# Edits to a nanobody against a Mesorhizobium multiubiquitin domain-containing protein

The target was a multiubiquitin domain-containing protein from an unclassified Mesorhizobium.

Target sequence (possibly a single domain): MSDNEHGDKHDDKHDDNFEFYIDGTLYTTDQHHLTGLQIKTIGQVQGNFLLYEEAEGDKPDMAVSDGQTVTFNRGHVRHFFSVPPATFGWN

Starting nanobody binder, numbered sequentially: QVQLQESGGGLVQAGGSLRLSCAASGSISSDYYMGWYRQAPGKQREFVAISRNGRNPSAGSVKGRFTISRDNAKNTVYLQMNSLEPEDTAVYYCNVYQNGESYWGQGTQVTVSA

Modelled complex:
């Protein structure tokens, strides 16, 4: 059995899945790029909630808009949180 | 139905500190967000800090200066505001979010003078 260099014989499986947390719950994706809306959809976050990415230490947590693209890198687990909307239906 | 009671706002000089309190009462769910939003003159209301399930994220503009804490037995959150700057001047609103609904306090004015 010397001829199959296709991935159909991969016992160790390449893992193209990227990991991220939303509100402390782990999710995975096989996409290198997701928008903020796609991230919320995966996490079943209500569309009117605001998504933020946690920053390390004292660095600012960054808002992630629905149309903003997030790029996932192998070995870097991203951490997000969601918050109820500040401005929907209120002034 | 949730009722919110805020306190602790006022006038303070830059560099000073204030502590806001908000107590929630009524039909409180076992899983709810509770925290603070603010609205400065001419600006939209913005997220400041929130607490849910032991997680206490805060907005980048206040991270390291403001600390939210929560007394679960009293359904009360506190916002310790240190190193206040004139840019922190705003009406601060307490918020509870549960079961798809938001409840808002009346707001408390915080004014930071130079």
């Amino acid at each position: 059995m010397s001829d199959n260099e296709h991935g159909d014989k991969h016992d160790d499986k390449h893992d193209d899945n990227f990991e991220f947390y939303i509100d402390g719950t782990l999710y995975t994706t096989d996409q290198h790029h997701l928008t903020g809306l796609q991230i919320k959809t995966i996490g079943q976050v209500q569309g009117n909630f605001l998504l933020y990415e946690e920053a390390e230490g004292d660095k600012p947590d960054m808002a992630v808009s629905d149309g903003q693209t997030v790029t996932f890198n192998r070995g870097h687990v991203r951490h997000f949180f969601s918050v109820p909307p500040a401005t929907f239906g209120w002034n | 139905q949730v009722q919110l009671q805020e306190s602790g706002g006022g006038l303070v000089q830059a560099g000073g500190s204030l502590r806001l309190s908000c107590a929630a009462s009524g039909s409180i769910s076992s899983d709810y967000y509770m925290g603070w939003y603010r609205q400065a003159p001419g600006k939209q209301r913005e997220f400041v800090a929130i607490s849910r399930n032991g997680r206490n994220p805060s907005a980048g503009s206040v991270k390291g200066r403001f600390t939210i804490s929560r007394d679960n037995a009293k359904n009360t959150v506190y916002l310790q505001m240190n190193s206040l700057e004139p840019e922190d001047t705003a009406v601060y609103y307490c918020n509870v979010y549960q079961n798809g609904e938001s409840y808002w306090g009346q707001g408390t004015q915080v004014t930071v003078s130079a």

Structures and binding effects alike were computed, not measured, and may be mistaken.

## Trial 1: Arg55Val

Arg55Val greatly improved predicted binding and gave the new working design. In the binder's CDR2 loop, Arg55 had formed a salt bridge with target Glu54, whereas valine rested against target Asp23. Binder Tyr33 gained hydrogen bonds to target Asp23 and Ser82, and binder Arg52 gained packing against Asp23. The shorter side chain may have let its neighbors settle closer, outweighing the lost charge pair.

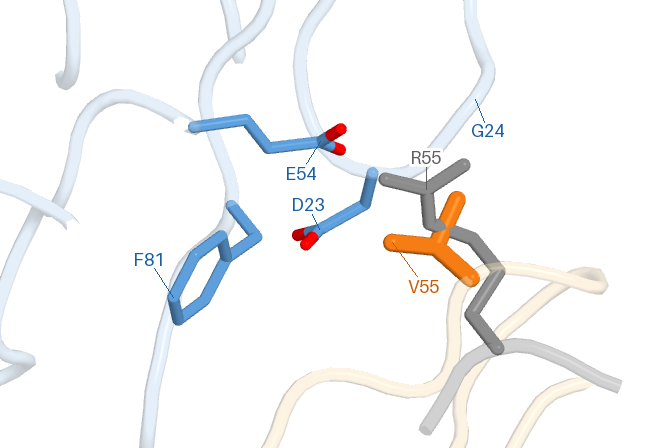
Arg55Val is shown with the old side chain in gray, the new one in orange, and target Asp23, Gly24, Glu54 and Phe81 in blue. These views use one predicted model apiece and draw its polar contacts as dashes; some don't hold up in repeat predictions, and the text doesn't count them.

## Trial 2: Gly100Ser

Gly100Ser left predicted binding essentially unchanged and was not kept. This CDR3 glycine had grazed target Gln46 and Phe88, and serine only brushed Gln46, apparently adding little. Binder Trp104 also lost its packing against target Ala86, without evident net cost.

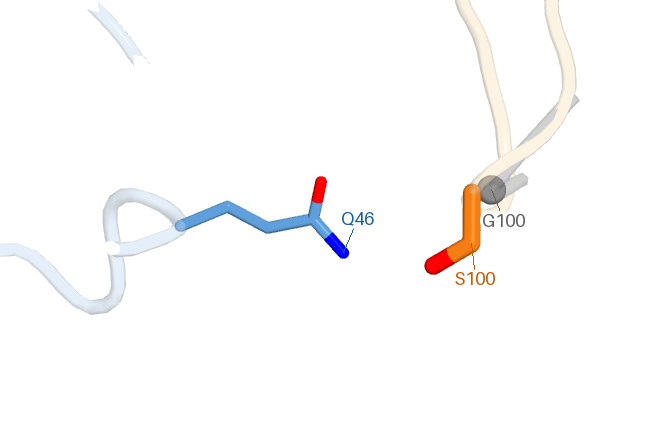
Gly100Ser is shown beside target Gln46.

## Trial 3: Arg52Pro + Gly100Ile

The calculation strongly disfavored Arg52Pro + Gly100Ile, and the working design stood. Arg52, in CDR2, had packed against target Asp23 and formed a salt bridge with it. The variant could not be placed reliably, so its contacts were unknown. Proline removed the charge and may have distorted the loop, but its effect was inseparable from that of isoleucine.

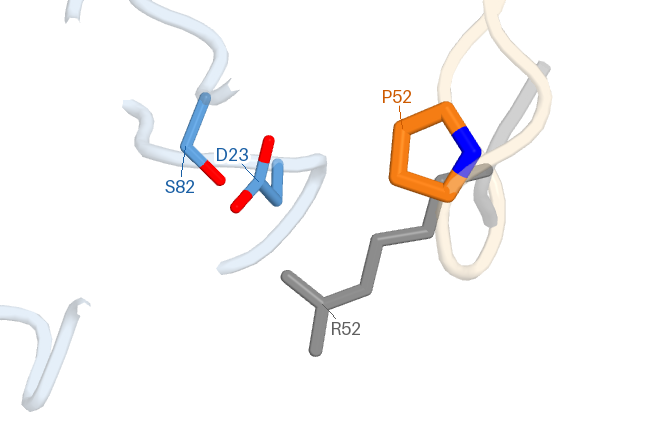
Arg52Pro is shown with target Asp23 and Ser82.

## Trial 4: Tyr33Ile + Asn53Val

Predicted binding was sharply reduced by Tyr33Ile + Asn53Val, and both edits were dropped. In CDR1, isoleucine preserved tyrosine's packing against target Phe49 and Pro84 but not its hydrogen bonds to Asp23 and Ser82. In CDR2, Asn53 had hydrogen-bonded to target Thr25 and the Asp23 backbone, while valine scarcely reached Asp23. Binder Ile50 also came off target Pro84. Losing polar groups probably cost more than was recovered by new hydrogen bonds from binder Arg52 to target Ser82.

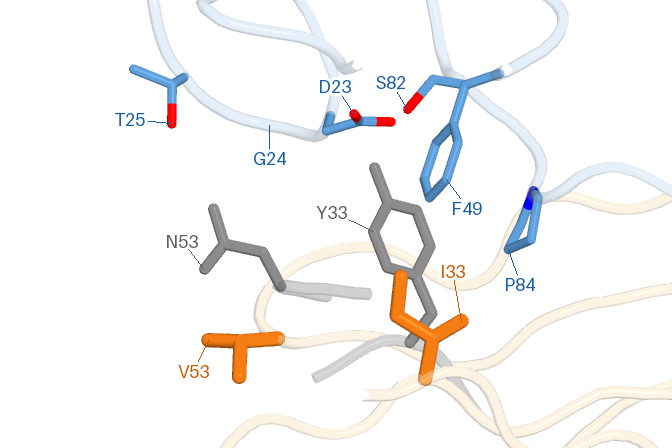
Tyr33Ile + Asn53Val is shown among target Asp23, Thr25, Phe49, Ser82 and Pro84.

## Trial 5: Tyr33Asp + Arg52Gly

Tyr33Asp + Arg52Gly was heavily disfavored by the calculation and discarded. No dependable model of the complex emerged. The edits removed the ring that lay against target Phe49 and Pro84 and the positive charge paired with target Asp23, which the new aspartate might also have repelled.

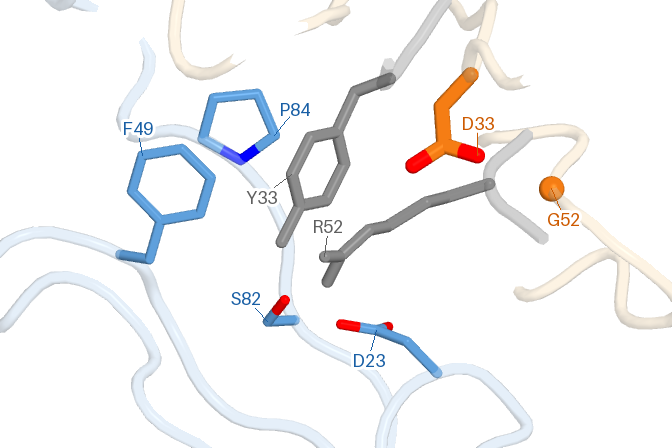
Tyr33Asp + Arg52Gly is shown with target Asp23, Phe49, Ser82 and Pro84.

## Trial 6: Arg52Leu + Tyr97Val

With Arg52Leu + Tyr97Val, predicted binding improved, and both edits entered the working design. Leucine stayed against target Asp23 without the salt bridge. In CDR3, valine gave up tyrosine's hydrogen bond to target Gln46 but still packed against Phe49, Pro84 and Phe88. Binder Ile50 gained contact with target Val83. A compact side chain at position 97 may have fitted its nonpolar surroundings better, although neither edit was tested alone.

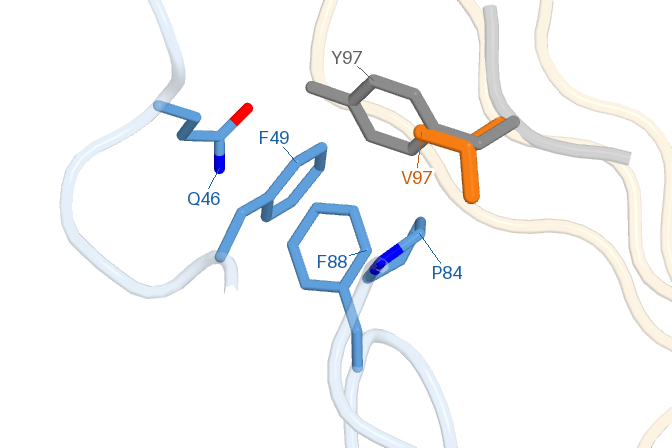
Tyr97Val is shown among target Gln46, Phe49, Pro84 and Phe88.

## Trial 7: Leu52Arg + Gly100Arg

The calculation favored Leu52Arg + Gly100Arg, and the pair was carried forward. The restored Arg52 regained its salt bridge with target Asp23, and Arg100 packed against target Gln46, which glycine had hardly reached. Either gain could have accounted for the result. Meanwhile, binder Ile50 lost contact with target Val83, and binder Lys63 lost its hydrogen bond to the target's Gly57 backbone and its packing against Asp58.

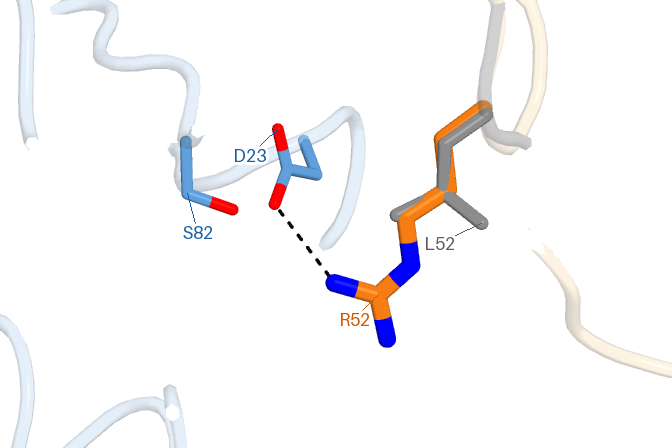
Leu52Arg is shown beside target Asp23 and Ser82.

## Trial 8: Asn53His

Asn53His greatly reduced predicted binding and was rejected. Asparagine's hydrogen bonds to target Thr25 and the Asp23 backbone disappeared, and histidine made no lasting contact. Since histidine can also form hydrogen bonds, this single edit suggested that the site depended on the size and geometry of the amide.

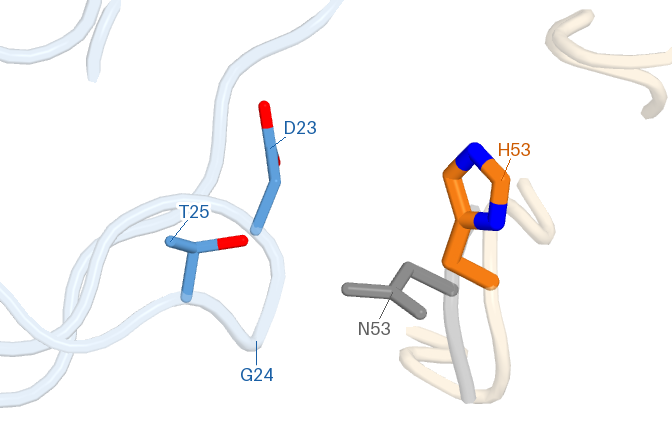
Asn53His is shown with target Asp23, Gly24 and Thr25.

## Trial 9: Tyr33Leu + Ile50Gly

Tyr33Leu + Ile50Gly was strongly disfavored by the calculation, leaving the working design as it was. Binder Tyr33 and Ile50, the latter in CDR2, had both rested on target Pro84, and the tyrosine had hydrogen-bonded to target Ser82. The variant's position on the target was uncertain, so loss of this support was only a plausible explanation.

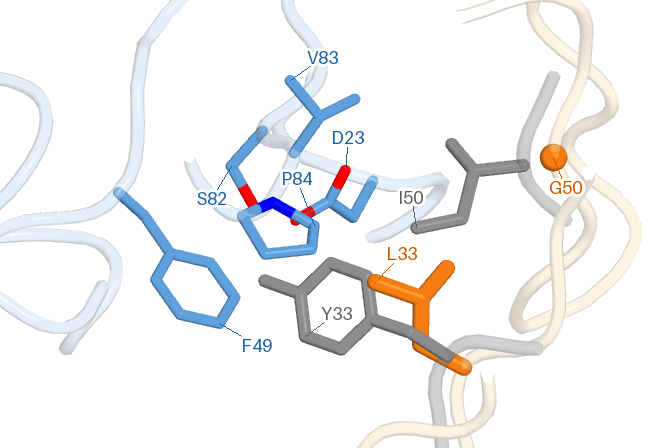
Tyr33Leu + Ile50Gly is shown with target Asp23, Phe49, Ser82, Val83 and Pro84.

## Trial 10: Arg52Asn + Glu101Trp

Arg52Asn + Glu101Trp reduced predicted binding and was not adopted. The shorter, neutral asparagine lost the salt bridge and only skimmed target Asp23. In CDR3, Glu101 had lightly touched target Phe88, and tryptophan found no stable partner. Binder Ile50 shifted from target Pro84 to Val83, and binder Tyr33 regained a hydrogen bond to target Asp23. Poorer contact at position 52 may have contributed, but was not isolated.

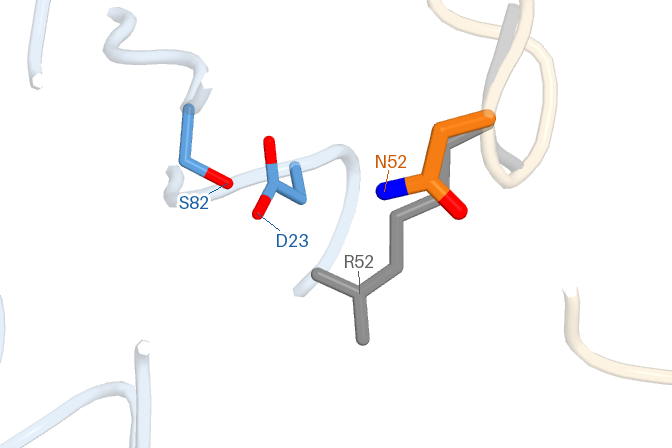
Arg52Asn is shown near target Asp23 and Ser82.

## Trial 11: Tyr33Leu + Glu101Trp

A large reduction in predicted binding followed Tyr33Leu + Glu101Trp, which was set aside. Leucine retained contact with target Pro84 but lost the Phe49 packing and the Ser82 hydrogen bond, while tryptophan merely grazed target Phe88. Binder Val97 also parted from Phe49, and binder Ile50 moved from Pro84 to target Val83. The tyrosine may therefore have helped to seat its neighbors.

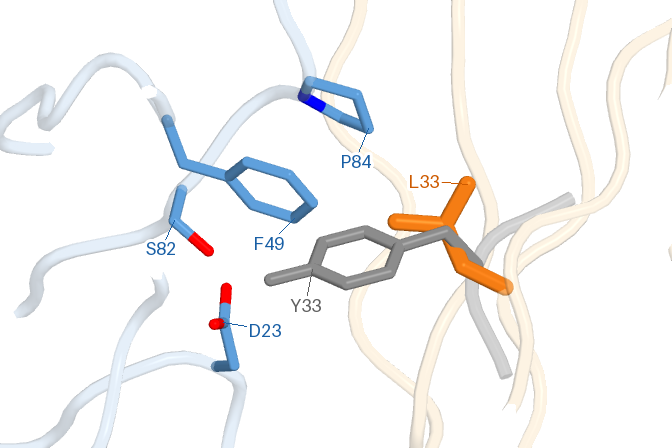
Tyr33Leu is shown with target Asp23, Phe49, Ser82 and Pro84.

## Trial 12: Tyr33Leu + Asn53Asp

The calculation heavily disfavored Tyr33Leu + Asn53Asp, and neither edit was kept. Leucine again held only target Pro84, and aspartate had no persistent contact, perhaps because it lacked asparagine's hydrogen-bond donor and brought negative charge near target Asp23. Binder Ile50, Lys63 and Val97 lost contacts with target Pro84, Lys59 and Phe49, respectively. New packing of binder Phe47 on target Phe81 and hydrogen bonds from binder Arg52 to target Ser82 evidently did not compensate.

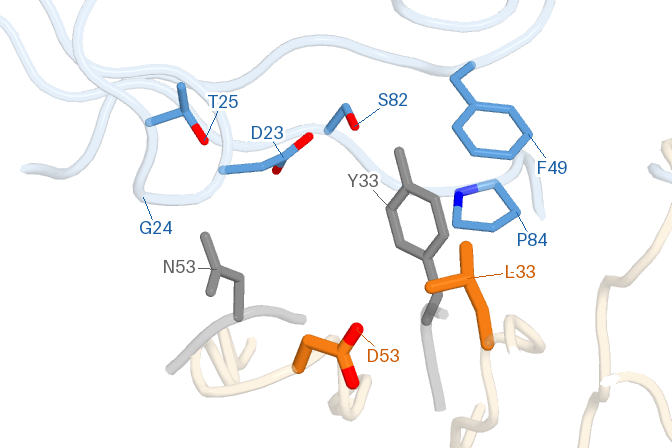
Tyr33Leu + Asn53Asp is shown among target Asp23, Thr25, Phe49, Ser82 and Pro84.

## Trial 13: Val55Gln

Predicted binding was reduced by Val55Gln, so valine stayed. Glutamine kept the packing against target Asp23 and extended it to Gly24, so the contacts did not explain the result. Valine's advantage over both arginine and glutamine suggested a preference for a small, nonpolar side chain.

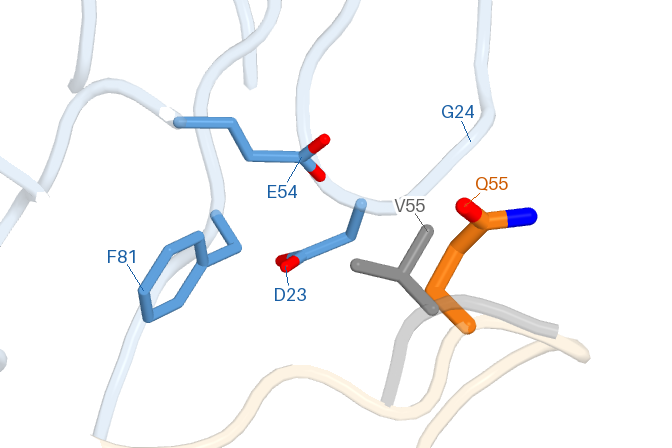
Val55Gln is shown with target Asp23, Gly24, Glu54 and Phe81.

## Trial 14: Tyr33Val + Ser102Met

Tyr33Val + Ser102Met sharply reduced predicted binding and was dropped. Ser102, in CDR3, had packed against target Phe88 and hydrogen-bonded to its backbone. Each edit removed a hydroxyl group from a hydrogen-bonding residue, which may have mattered, but the modelled complex was too uncertain to show new contacts.

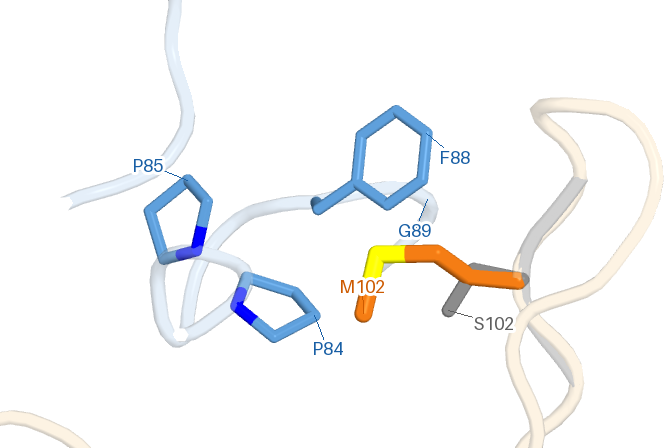
Ser102Met is shown near target Pro84, Pro85, Phe88 and Gly89, with the variant laid onto the earlier design's pose.

## Trial 15: Ser102Arg

Ser102Arg was strongly disfavored by the calculation and was not retained. Arginine hydrogen-bonded to the backbone of target Pro85 in place of serine's contacts with Phe88. In the binder framework, Arg45 lost its hydrogen bond to the target's Ala86 backbone, and both Arg45 and Tyr93 came away from target Trp90. The long side chain probably displaced this stretch of the target.

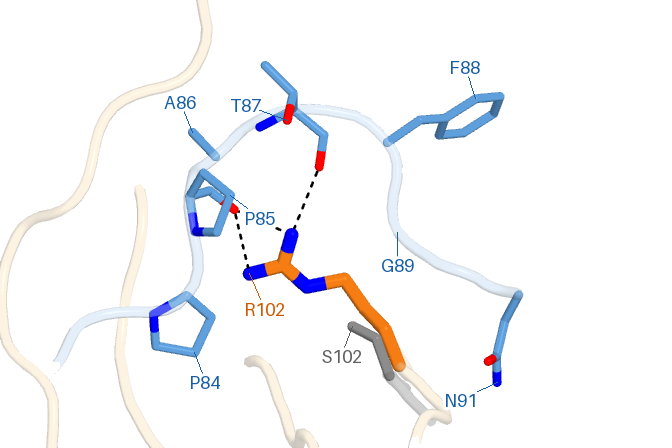
Ser102Arg is shown along target Pro84 through Gly89, with Asn91.

## Trial 16: Arg100Lys + Ser102Ile

With Arg100Lys + Ser102Ile, predicted binding was reduced, and the working design stood. Lysine packed against target Gln46 as arginine had. Isoleucine remained against target Phe88 but lost the backbone hydrogen bond, a likely cause, although lysine could also have contributed.

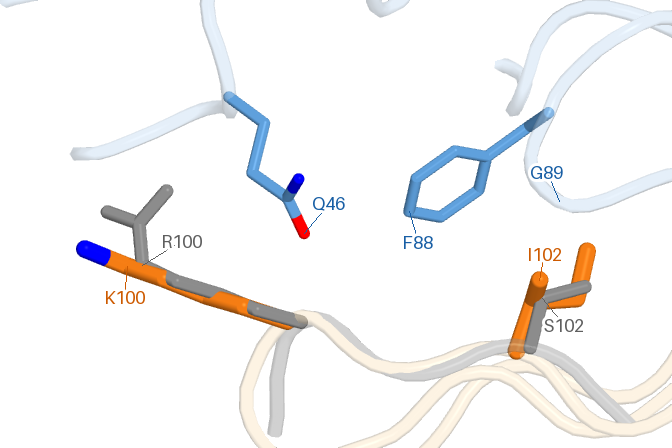
Arg100Lys + Ser102Ile is shown with target Gln46, Phe88 and Gly89.

## Arg55Val + Tyr97Val + Gly100Arg

The best design overall came from trial 7 and carried Arg55Val + Tyr97Val + Gly100Arg, with Arg52 restored. Its interface was modelled with confidence, and predicted binding was greatly improved over the start.

Final sequence: QVQLQESGGGLVQAGGSLRLSCAASGSISSDYYMGWYRQAPGKQREFVAISRNGVNPSAGSVKGRFTISRDNAKNTVYLQMNSLEPEDTAVYYCNVVQNRESYWGQGTQVTVSA

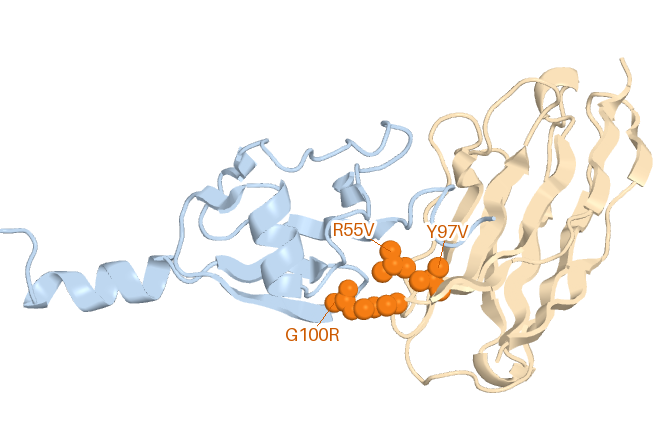
The final complex is shown with the target in pale blue, the binder in pale orange, and the side chains from Arg55Val + Tyr97Val + Gly100Arg as orange spheres.

Around target Asp23 and Thr25, the predictions favored a binder with a hydrogen-bonding asparagine at 53, a compact valine at 55 and a side chain at 52 that reached Asp23. Arginine supplied a salt bridge there, though leucine also appeared in an improved design. Against target Phe49 and Pro84, they favored an aromatic ring with a hydroxyl at 33, supported by nonpolar Ile50 and Val97. A small hydrogen-bonding serine at 102 suited the backbone of target Phe88, while a long side chain at 100 reached target Gln46, with unproven individual benefit. The binder's unedited framework residues Tyr37, Arg45, Tyr93 and Trp104 held the target loop from Pro84 to Trp90.

The predictions argued against long polar side chains at 55, bulkier ones at 102, and the tested replacements of Asn53. Every variant lacking Tyr33 was also strongly disfavored, although each carried a second edit.